The target is a DUF2147 domain-containing protein from Flavobacteriaceae.

Target sequence: MKNWLLSISFGLLSCFYSNAQDIFGKWETYNRHTGEVRSIVEVFQKNGKVYGKVLRIMDKEDRDNLCTECEGDDKNQKIEGLVLMKNYEKDGEEYVDGTITNPNDGKVYRSKIWLDENDPNILNVRGYIGFFYKTMEWERMTE

Starting minibinder sequence: QNEDEEILNEVEDLTRDELRRLRLLLGMGGASERVLARYFPSAGAVRAQRAFVRNASPEEFDRKVEESADFFRNFDQ

Modelled complex:
């Protein structure tokens, strides 16, 4: 009886370590001109799909800004709290077929995201326009 | 990795005029072929872009330049 209790404990610990290497959690985005942290985005799963929400805008003067150019349910919503990443589905090591909204102009791009293959603290966020793409890198927020 | 080499090979196969138009679409005057290749997801995407450049009217091309410039300027805002 004593030996099986120790085995259960080790198994549970392994499961928790595996979850630390996924895309879920809080990510820092950057101002591309200054390199400073612009916002915190939380990536989470709901009903089998993946989403990203603006948790915090670092510049106090921008925190009450609205997405005036967004479409549908996002129109005129406060950017802080906006779900700007929607409906990604897991495909191997990537999460694909999602969309990302730029809240500054309301434009929506098809998108995929994945952890960097060399650094699990880097989230690659790719958007597409026609036959081109651009990839942003976000860094995992340290507690 | 083989895919990255295929993309670069397709970019290196573009004519001088096709490369100039690609640089306009990306807003990257003077960019090397290796730099340009980073913006394509596949060799097929390079071939499709080449076909667009060959067949687009001047108005379609100019509109695409504006759309691409907006994307590259604003996506990471």
């Amino acid at each position: 009886m004593k030996n099986w209790l120790l085995s259960i404990s080790f198994g549970l610990l392994s499961c928790f370590y595996s979850n630390a290497q996924d895309i879920f959690g809080k990510w820092e985005t950057y101002n591309r001109h200054t390199g400073e942290v612009r916002s915190i985005v939380e990536v989470f799963q709901k009903n089998g799909k993946v989403y990203g929400k603006v948790l915090r805008i670092m510049d106090k003067e921008d925190r009450d800004n609205l997405c005036t150019e967004c479409e549908g349910d996002d129109k005129n919503q406060k950017i802080e709290g906006l779900v700007l990443m929607k409906n990604y589905e897991k495909d191997g090591e990537e999460y694909v077929d999602g969309t990302i909204t730029n809240p500054n102009d309301g434009k929506v791009y098809r998108s995929k995201i994945w952890l960097d293959e060399n650094d699990p603290n880097i989230l690659n966020v790719r958007g597409y326009i026609g036959f081109f793409y651009k990839t942003m890198e976000w860094e995992r927020m340290t507690e | 990795q083989n895919e990255d080499e295929e993309i670069l090979n397709e970019v290196e196969d573009l004519t001088r005029d096709e490369l100039r138009r690609l640089r306009l679409l990306l807003g990257m005057g003077g960019a090397s072929e290796r730099v340009l290749a980073r913006y394509f997801p596949s060799a097929g995407a390079v071939r499709a872009q080449r076909a667009f450049v060959r067949n687009a009217s001047p108005e379609e091309f100019d509109r695409k330049v504006e759309e691409s410039a907006d994307f590259f300027r604003n996506f990471d805002q």

Every structure and every effect on binding described here is computed rather than measured.

The first trial applies p.Leu26Phe+p.Phe72Leu to helices 2 and 5 of the binder. The starting design has no reliable placement on the target, so neither old residue has known contacts. The variant ranks worse. It cannot be placed reliably either, which leaves the result unexplained, and the starting design stays the running best.

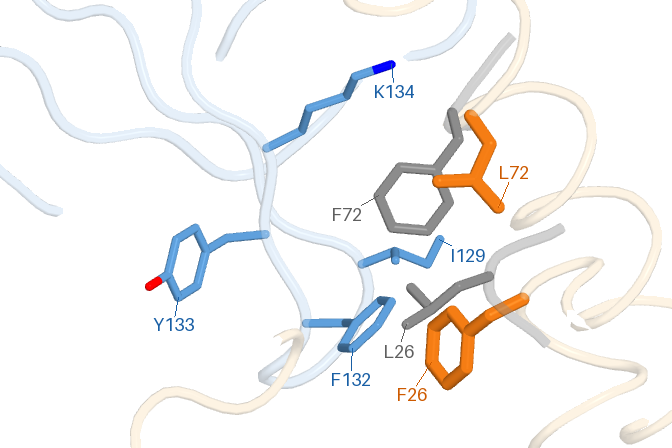
Binder mutations p.Leu26Phe+p.Phe72Leu, with old side chains in gray, new ones in orange, and target Ile129, Phe132, Tyr133 and Lys134 in blue. In every panel, a dashed line is a polar contact in that particular model; only those that persist from model to model count as bonds in the text.

Next, p.Phe40Val+p.Asp76Leu alters two binder loop residues whose partners are likewise unknown. The result is a poorer predicted binder and is dropped. An aromatic ring and a negative charge give way to aliphatic groups, but no dependable interface emerges to show which change matters.

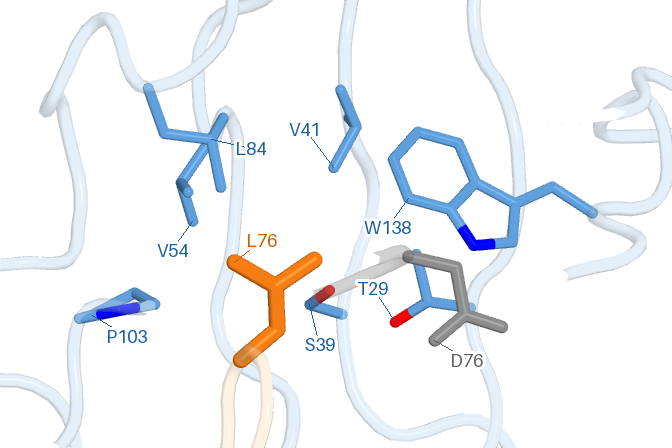
Binder p.Asp76Leu with target Val41, Val54, Leu84 and Trp138, the old binder overlaid on the new pose.

The third trial, p.Leu25Lys+p.Phe72Tyr, puts a charge in helix 2 and a hydroxyl in helix 5, again at positions without assignable contacts. This design is expected to be a weaker binder than the start. Added polarity may be unwelcome at these hydrophobic positions, though the placement is too uncertain to tell.

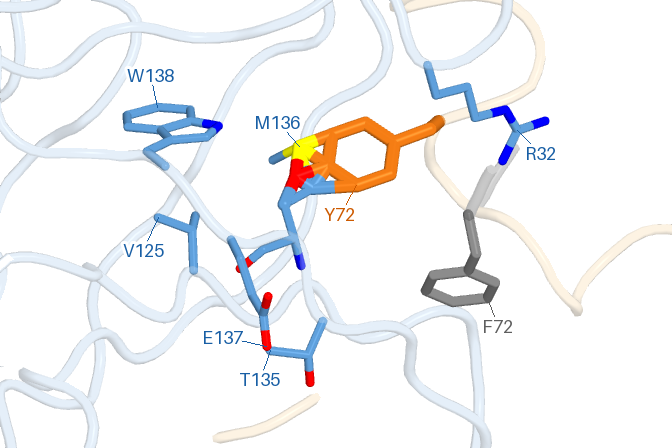
Binder p.Phe72Tyr with target Arg32, Val125, Met136 and Trp138, the old binder superposed on the new pose.

With p.Leu25Val+p.Arg73Asp, the starting design has one side chain shortened and one charge reversed, neither with an established partner. It ranks worse. Valine and aspartate both favor helices less than the residues they replace, a possible cause in the absence of trustworthy contacts.

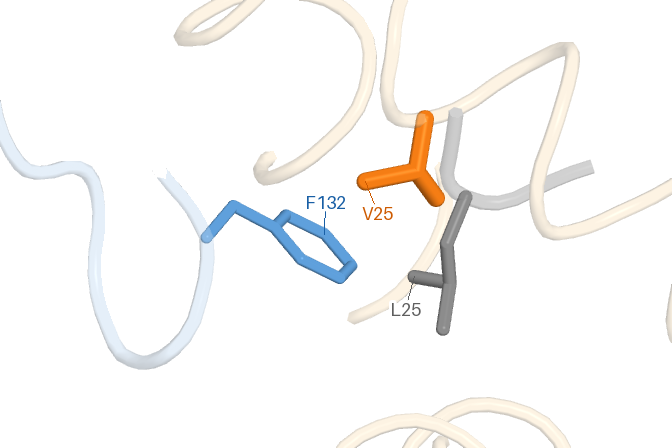
Binder p.Leu25Val shown with target Phe132.

The fifth trial, p.Leu26Ile+p.Phe75Leu, reshapes two hydrophobic side chains whose contacts are also undetermined. Predicted binding is weaker, and the starting design is retained. The binder still finds no well-defined position, so no structural reason can be given.

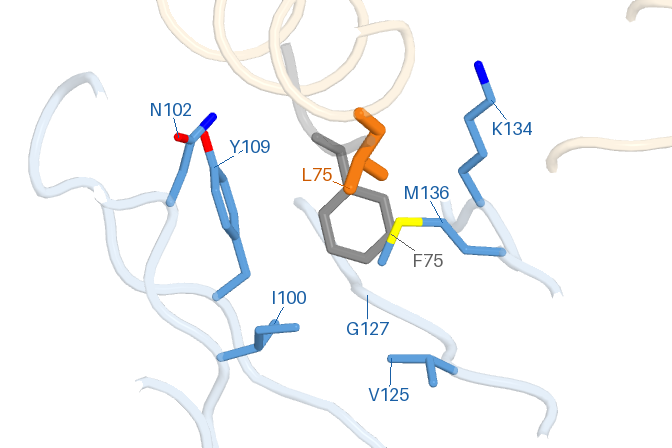
Binder p.Phe75Leu with target Ile100, Tyr109, Lys134 and Met136.

In p.Lys64Arg+p.Asp70Arg, two charged residues of helix 5, neither with known contacts, become arginine. The design ranks better and becomes the running best. It now has a credible pose, in which binder Arg64 grazes target Gly130 and binder Arg70 lies against target Lys107. That pairing of like charges hardly explains the gain, and neither mutation can be credited alone.

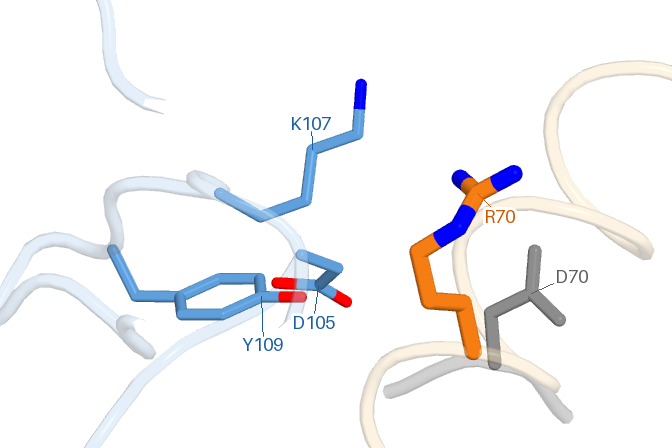
Binder p.Asp70Arg with target Asp105, Lys107 and Tyr109.

On this background comes p.Gln49Phe+p.Phe72Ile. Binder Gln49, in helix 4, rests on target Phe131 and Phe132, while binder Phe72 touches target Ile129, Phe132 and Lys134, with a backbone hydrogen bond to the lysine. The variant is a far poorer predicted binder and is discarded. Its pose becomes unreliable, perhaps because two contacts with target Phe132 are disturbed at once.

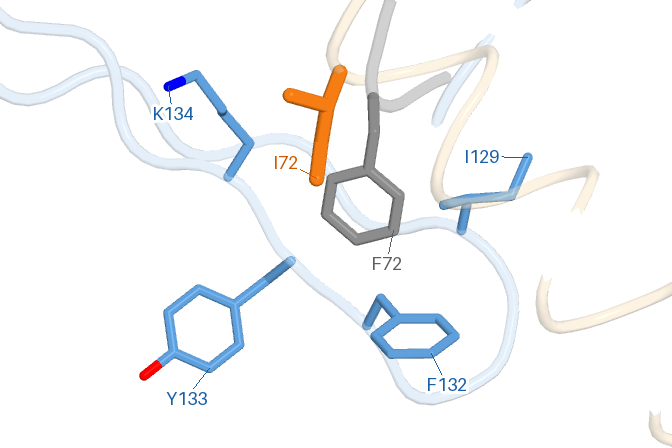
Binder p.Phe72Ile with target Ile129, Phe132, Tyr133 and Lys134.

The eighth trial is p.Tyr39Leu+p.Phe71Leu. Binder Tyr39, in helix 3, shares a main-chain hydrogen bond with target Tyr133, and binder Phe71 covers target Tyr109, Gly127, Tyr128, Ile129, Tyr133 and Lys134. The design ranks far worse. No convincing interface remains. A glycine in a strand leaves room for a flat ring, which leucine may fill poorly, although the mutation at 39 could also be responsible.

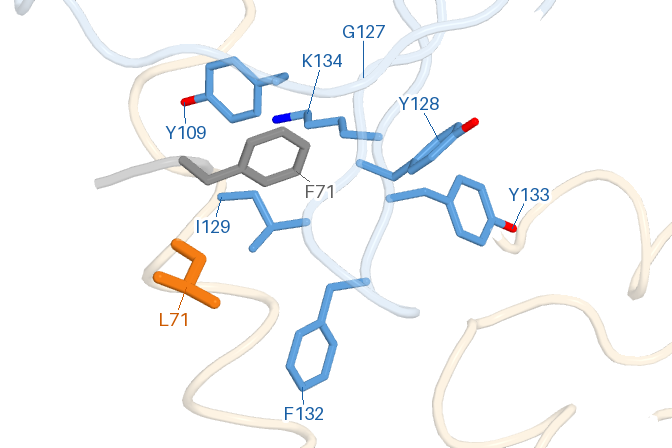
Binder p.Phe71Leu with target Tyr109, Gly127, Ile129 and Lys134.

The pair p.Arg73Glu+p.Asn74Tyr changes neighbors in helix 5. Binder Arg73 only brushes target Arg32, and binder Asn74 makes a backbone hydrogen bond to target Asn102 and a further hydrogen bond to target Asp105. The variant is expected to be a stronger binder, and both mutations are carried forward. Binder Tyr74 sits against target Ile100, Asn102 and Met136 and hydrogen-bonds to the backbone of target Thr101. This added packing plausibly outweighs losses elsewhere, including that between binder Phe72 and target Ile129. Binder Glu73 still hardly reaches target Arg32, but may relieve repulsion.

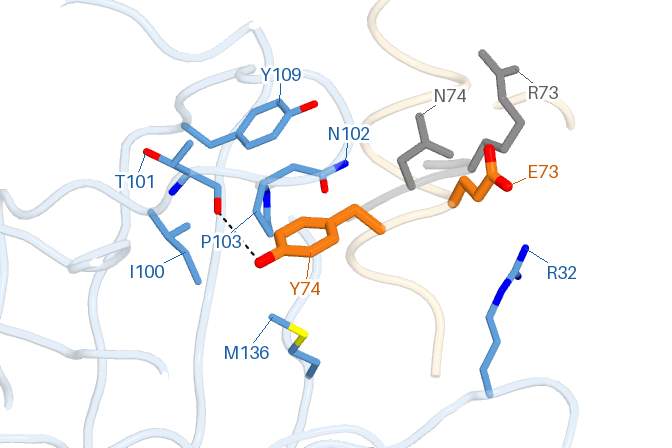
Binder p.Arg73Glu+p.Asn74Tyr with target Arg32, Ile100, Thr101, Asn102 and Met136.

The tenth trial, p.Phe40Val+p.Tyr74Arg, replaces the binder loop residue that leans on target Phe131 and Phe132, together with the tyrosine on target Ile100, Asn102 and Met136. Predicted binding is much weaker than for the running best. The binder can no longer be placed with confidence, possibly because aromatic packing is removed from two separate patches.

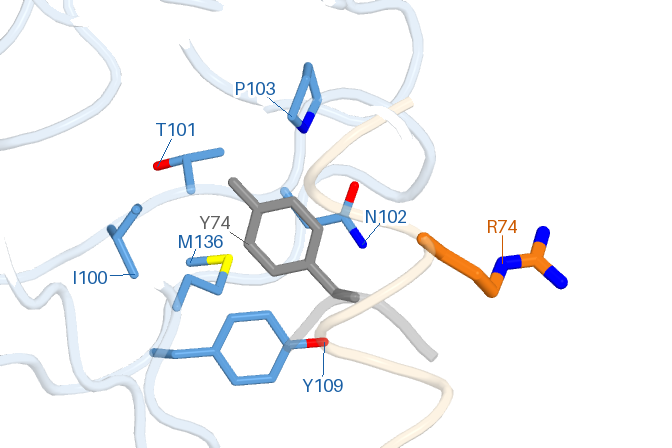
Binder p.Tyr74Arg with target Ile100, Thr101, Asn102 and Met136.

In p.Glu67Met+p.Glu73Gln, helix 5 gives up two acids: Glu67, which skims target Ile129, and Glu73, which skims target Arg32. This variant ranks worse and is set aside. Binder Met67 gains a backbone hydrogen bond to target Tyr109, but binder Gln73 has no lasting partner and binder Tyr74 leaves target Ile100. The acids may offer a useful longer-range attraction to the site's basic residues.

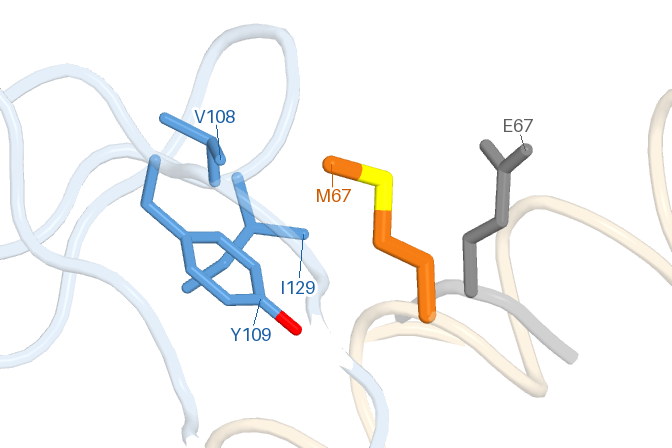
Binder p.Glu67Met with target Val108, Tyr109 and Ile129.

The twelfth trial makes p.Phe75Val+p.Asp76Arg near the binder's C terminus. Its Phe75 lies across target Tyr109, Gly127, Lys134 and Met136, and its Asp76 forms a salt bridge with target Arg32. A far poorer predicted binder results. The pose is no longer well defined. Valine probably covers too little of the strand surface, and arginine may turn an attraction into a repulsion, but the two effects cannot be separated.

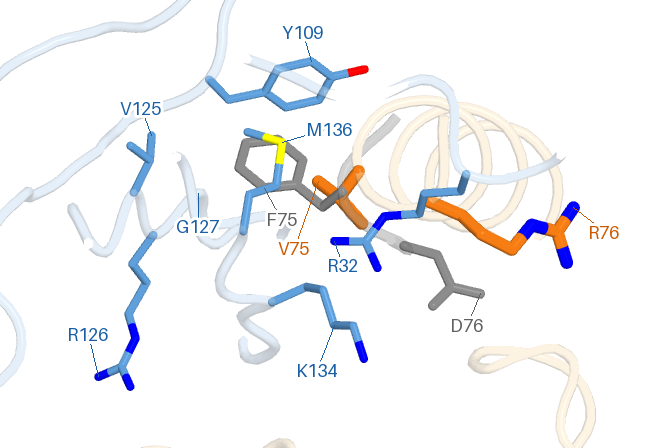
Binder p.Phe75Val+p.Asp76Arg with target Arg32, Tyr109, Gly127, Lys134 and Met136.

Next is p.Val65Ala+p.Phe72Ile, both in helix 5. Binder Val65 has no persistent contact, and binder Phe72 rests on target Phe132 and Lys134. The design ranks far better and takes over as the running best. Binder Ile72 keeps the packing against target Lys134 and makes a backbone hydrogen bond to target Arg32. Elsewhere, binder Leu26 and Arg70 gain backbone hydrogen bonds to target Lys134 and Asn102, respectively, and binder Glu67 meets target Tyr109. Binder Arg70 also escapes the like charge of target Lys107, while binder Leu22 and Gln49 leave target Phe132. The smaller side chains may let the binder seat differently. Since p.Phe72Ile ranks far worse alongside p.Gln49Phe on an earlier background, any benefit seems to depend on context.

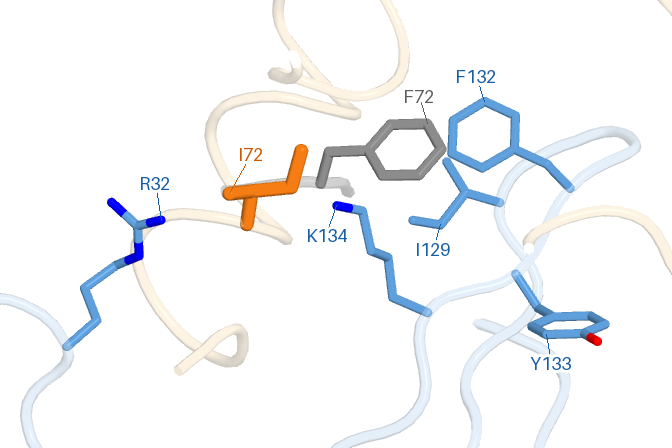
Binder p.Phe72Ile with target Arg32, Ile129, Phe132 and Lys134.

The fourteenth trial is p.Arg38Ile+p.Phe40Val. Binder Arg38, in helix 3, has a backbone hydrogen bond to target Tyr133, and binder Phe40 contacts target Phe131 and Phe132. The variant is expected to be a much weaker binder. It has no dependable placement. All three designs containing p.Phe40Val have lost ground, which suggests that the target's paired rings prefer an aromatic partner, though that mutation is never tested alone.

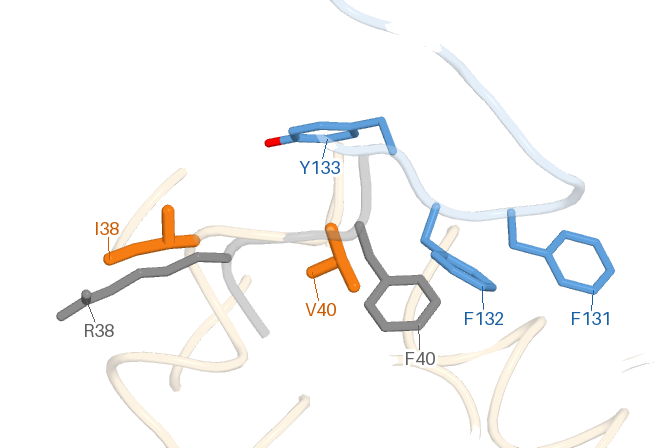
Binder p.Arg38Ile+p.Phe40Val with target Phe131, Phe132 and Tyr133.

With p.Asp62Glu+p.Tyr74Asn, helix 5 changes at Asp62, which has no regular partner, and at Tyr74, which now touches target Arg38, Asn102, Pro103 and Asn104 and has a backbone hydrogen bond to that arginine. This design ranks far worse than the running best. Binder Glu62 remains unengaged, and binder Asn74 makes only a backbone hydrogen bond to target Asn102. New contacts gather on target Phe132, while those of binder Leu26 with target Lys134 and binder Phe40 with target Phe131 disappear. Loss of the tyrosine ring is the likelier cause.

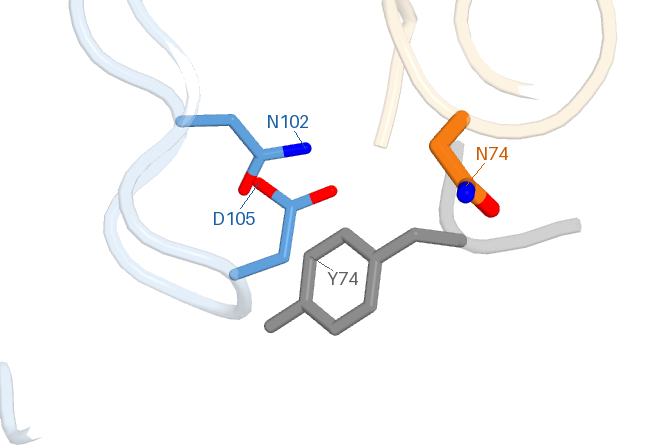
Binder p.Tyr74Asn with target Asn102 and Asp105, the old binder overlaid on the new pose.

The sixteenth trial introduces p.Tyr39Arg+p.Phe71Met. Binder Tyr39 pairs its backbone with that of target Tyr133 and lies against target Lys134, while binder Phe71 spans target Tyr109, Gly127, Ile129, Lys134 and Met136. The outcome is a much poorer predicted binder. Binder Arg39 keeps the backbone bond but brings a positive charge close to target Lys134, and binder Met71 covers much the same patch without reaching target Met136. The contacts recently gained by binder Leu26, Glu67 and Arg70 are lost. Repulsion and the exchange of a rigid ring for a flexible chain may both contribute.

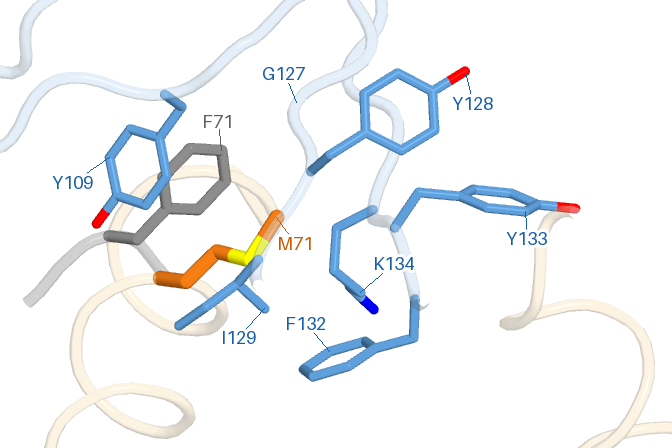
Binder p.Phe71Met with target Tyr109, Gly127, Ile129, Phe132 and Lys134.

In p.Tyr39Leu+p.Arg70Tyr, the same binder tyrosine, on target Tyr133 and Lys134, is replaced along with binder Arg70, which has a salt bridge with target Asp105 and a backbone hydrogen bond to target Asn102. The variant ranks far worse. Its pose is too uncertain to assign contacts. Tyrosine cannot supply the charge that complements target Asp105, a plausible cost in addition to the missing ring at 39.

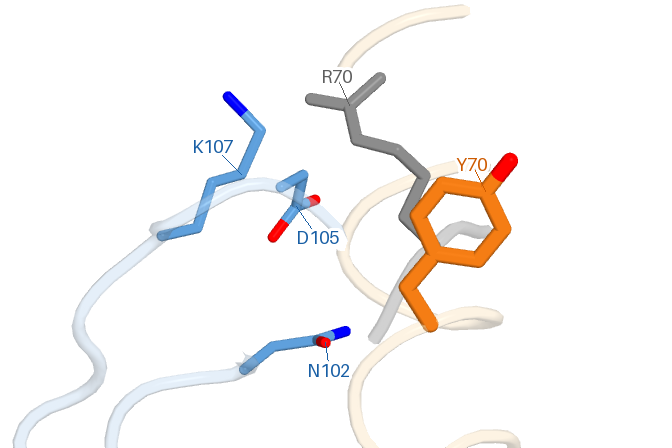
Binder p.Arg70Tyr with target Asn102, Asp105 and Lys107.

The pair p.Tyr39Ile+p.Ala48Ile again alters the binder's partner for target Tyr133 and Lys134, and enlarges a helix 4 residue that touches target Phe131. Predicted binding is far weaker, so the running best stands. Binder Ile48 still meets target Phe131, and binder Ile39 retains the backbone bond but not the packing against target Lys134. Binder Leu26, Glu67 and Arg70 again lose contacts. Leucine, arginine and isoleucine at 39 all accompany large setbacks, suggesting that the tyrosine side chain matters, although each comes with a second mutation.

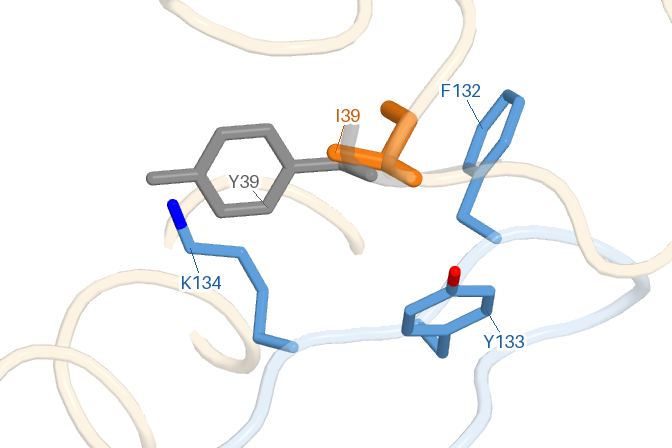
Binder p.Tyr39Ile with target Phe132, Tyr133 and Lys134.

The best design overall comes from the thirteenth trial. It carries p.Lys64Arg+p.Val65Ala+p.Asp70Arg+p.Phe72Ile+p.Arg73Glu+p.Asn74Tyr, ranks far better than the start, and has a confidently modelled interface.

Final minibinder sequence: QNEDEEILNEVEDLTRDELRRLRLLLGMGGASERVLARYFPSAGAVRAQRAFVRNASPEEFDRRAEESARFIEYFDQ

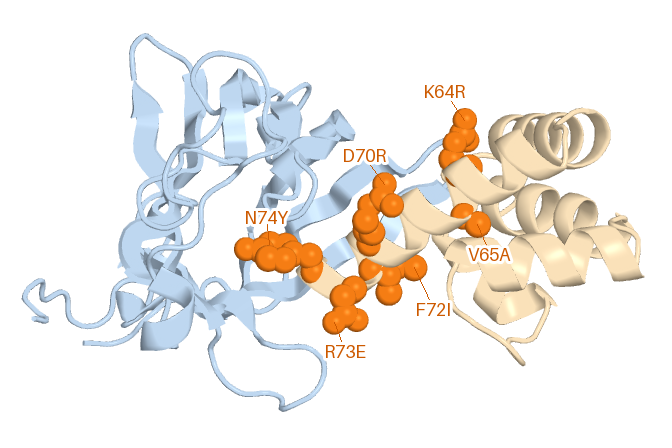
The final complex, with the target in pale blue, the binder in pale orange, and side chains that differ from the start as orange spheres.

Against this target, the predictions favor aromatic side chains on two patches. On one, binder helix 5 places Phe71 over target Tyr109, Gly127 and Ile129, Phe75 against target Ile100 and Met136, and Tyr74 along target Asn102 to Asn104. On the other, binder Phe40 meets target Phe131 and Phe132, supported by binder Leu25, Leu26, Ala48 and Gln49, while binder Tyr39 pairs with the backbone of target Tyr133 and rests on target Lys134.

Around these rings, the predictions favor complementary polar groups: binder Arg70 for target Asp105, binder Asp76 for target Lys134, and binder Glu73 for a hydrogen bond to target His33. They also favor the smaller Ala65 and Ile72 together in the binder. They disfavor non-aromatic replacements at binder positions 39, 40, 71, 74 and 75, positive charges beside target Arg32 or Lys134, and removal of the acids at binder positions 67, 73 and 76. Because every trial changes two residues, each single-position preference remains an inference.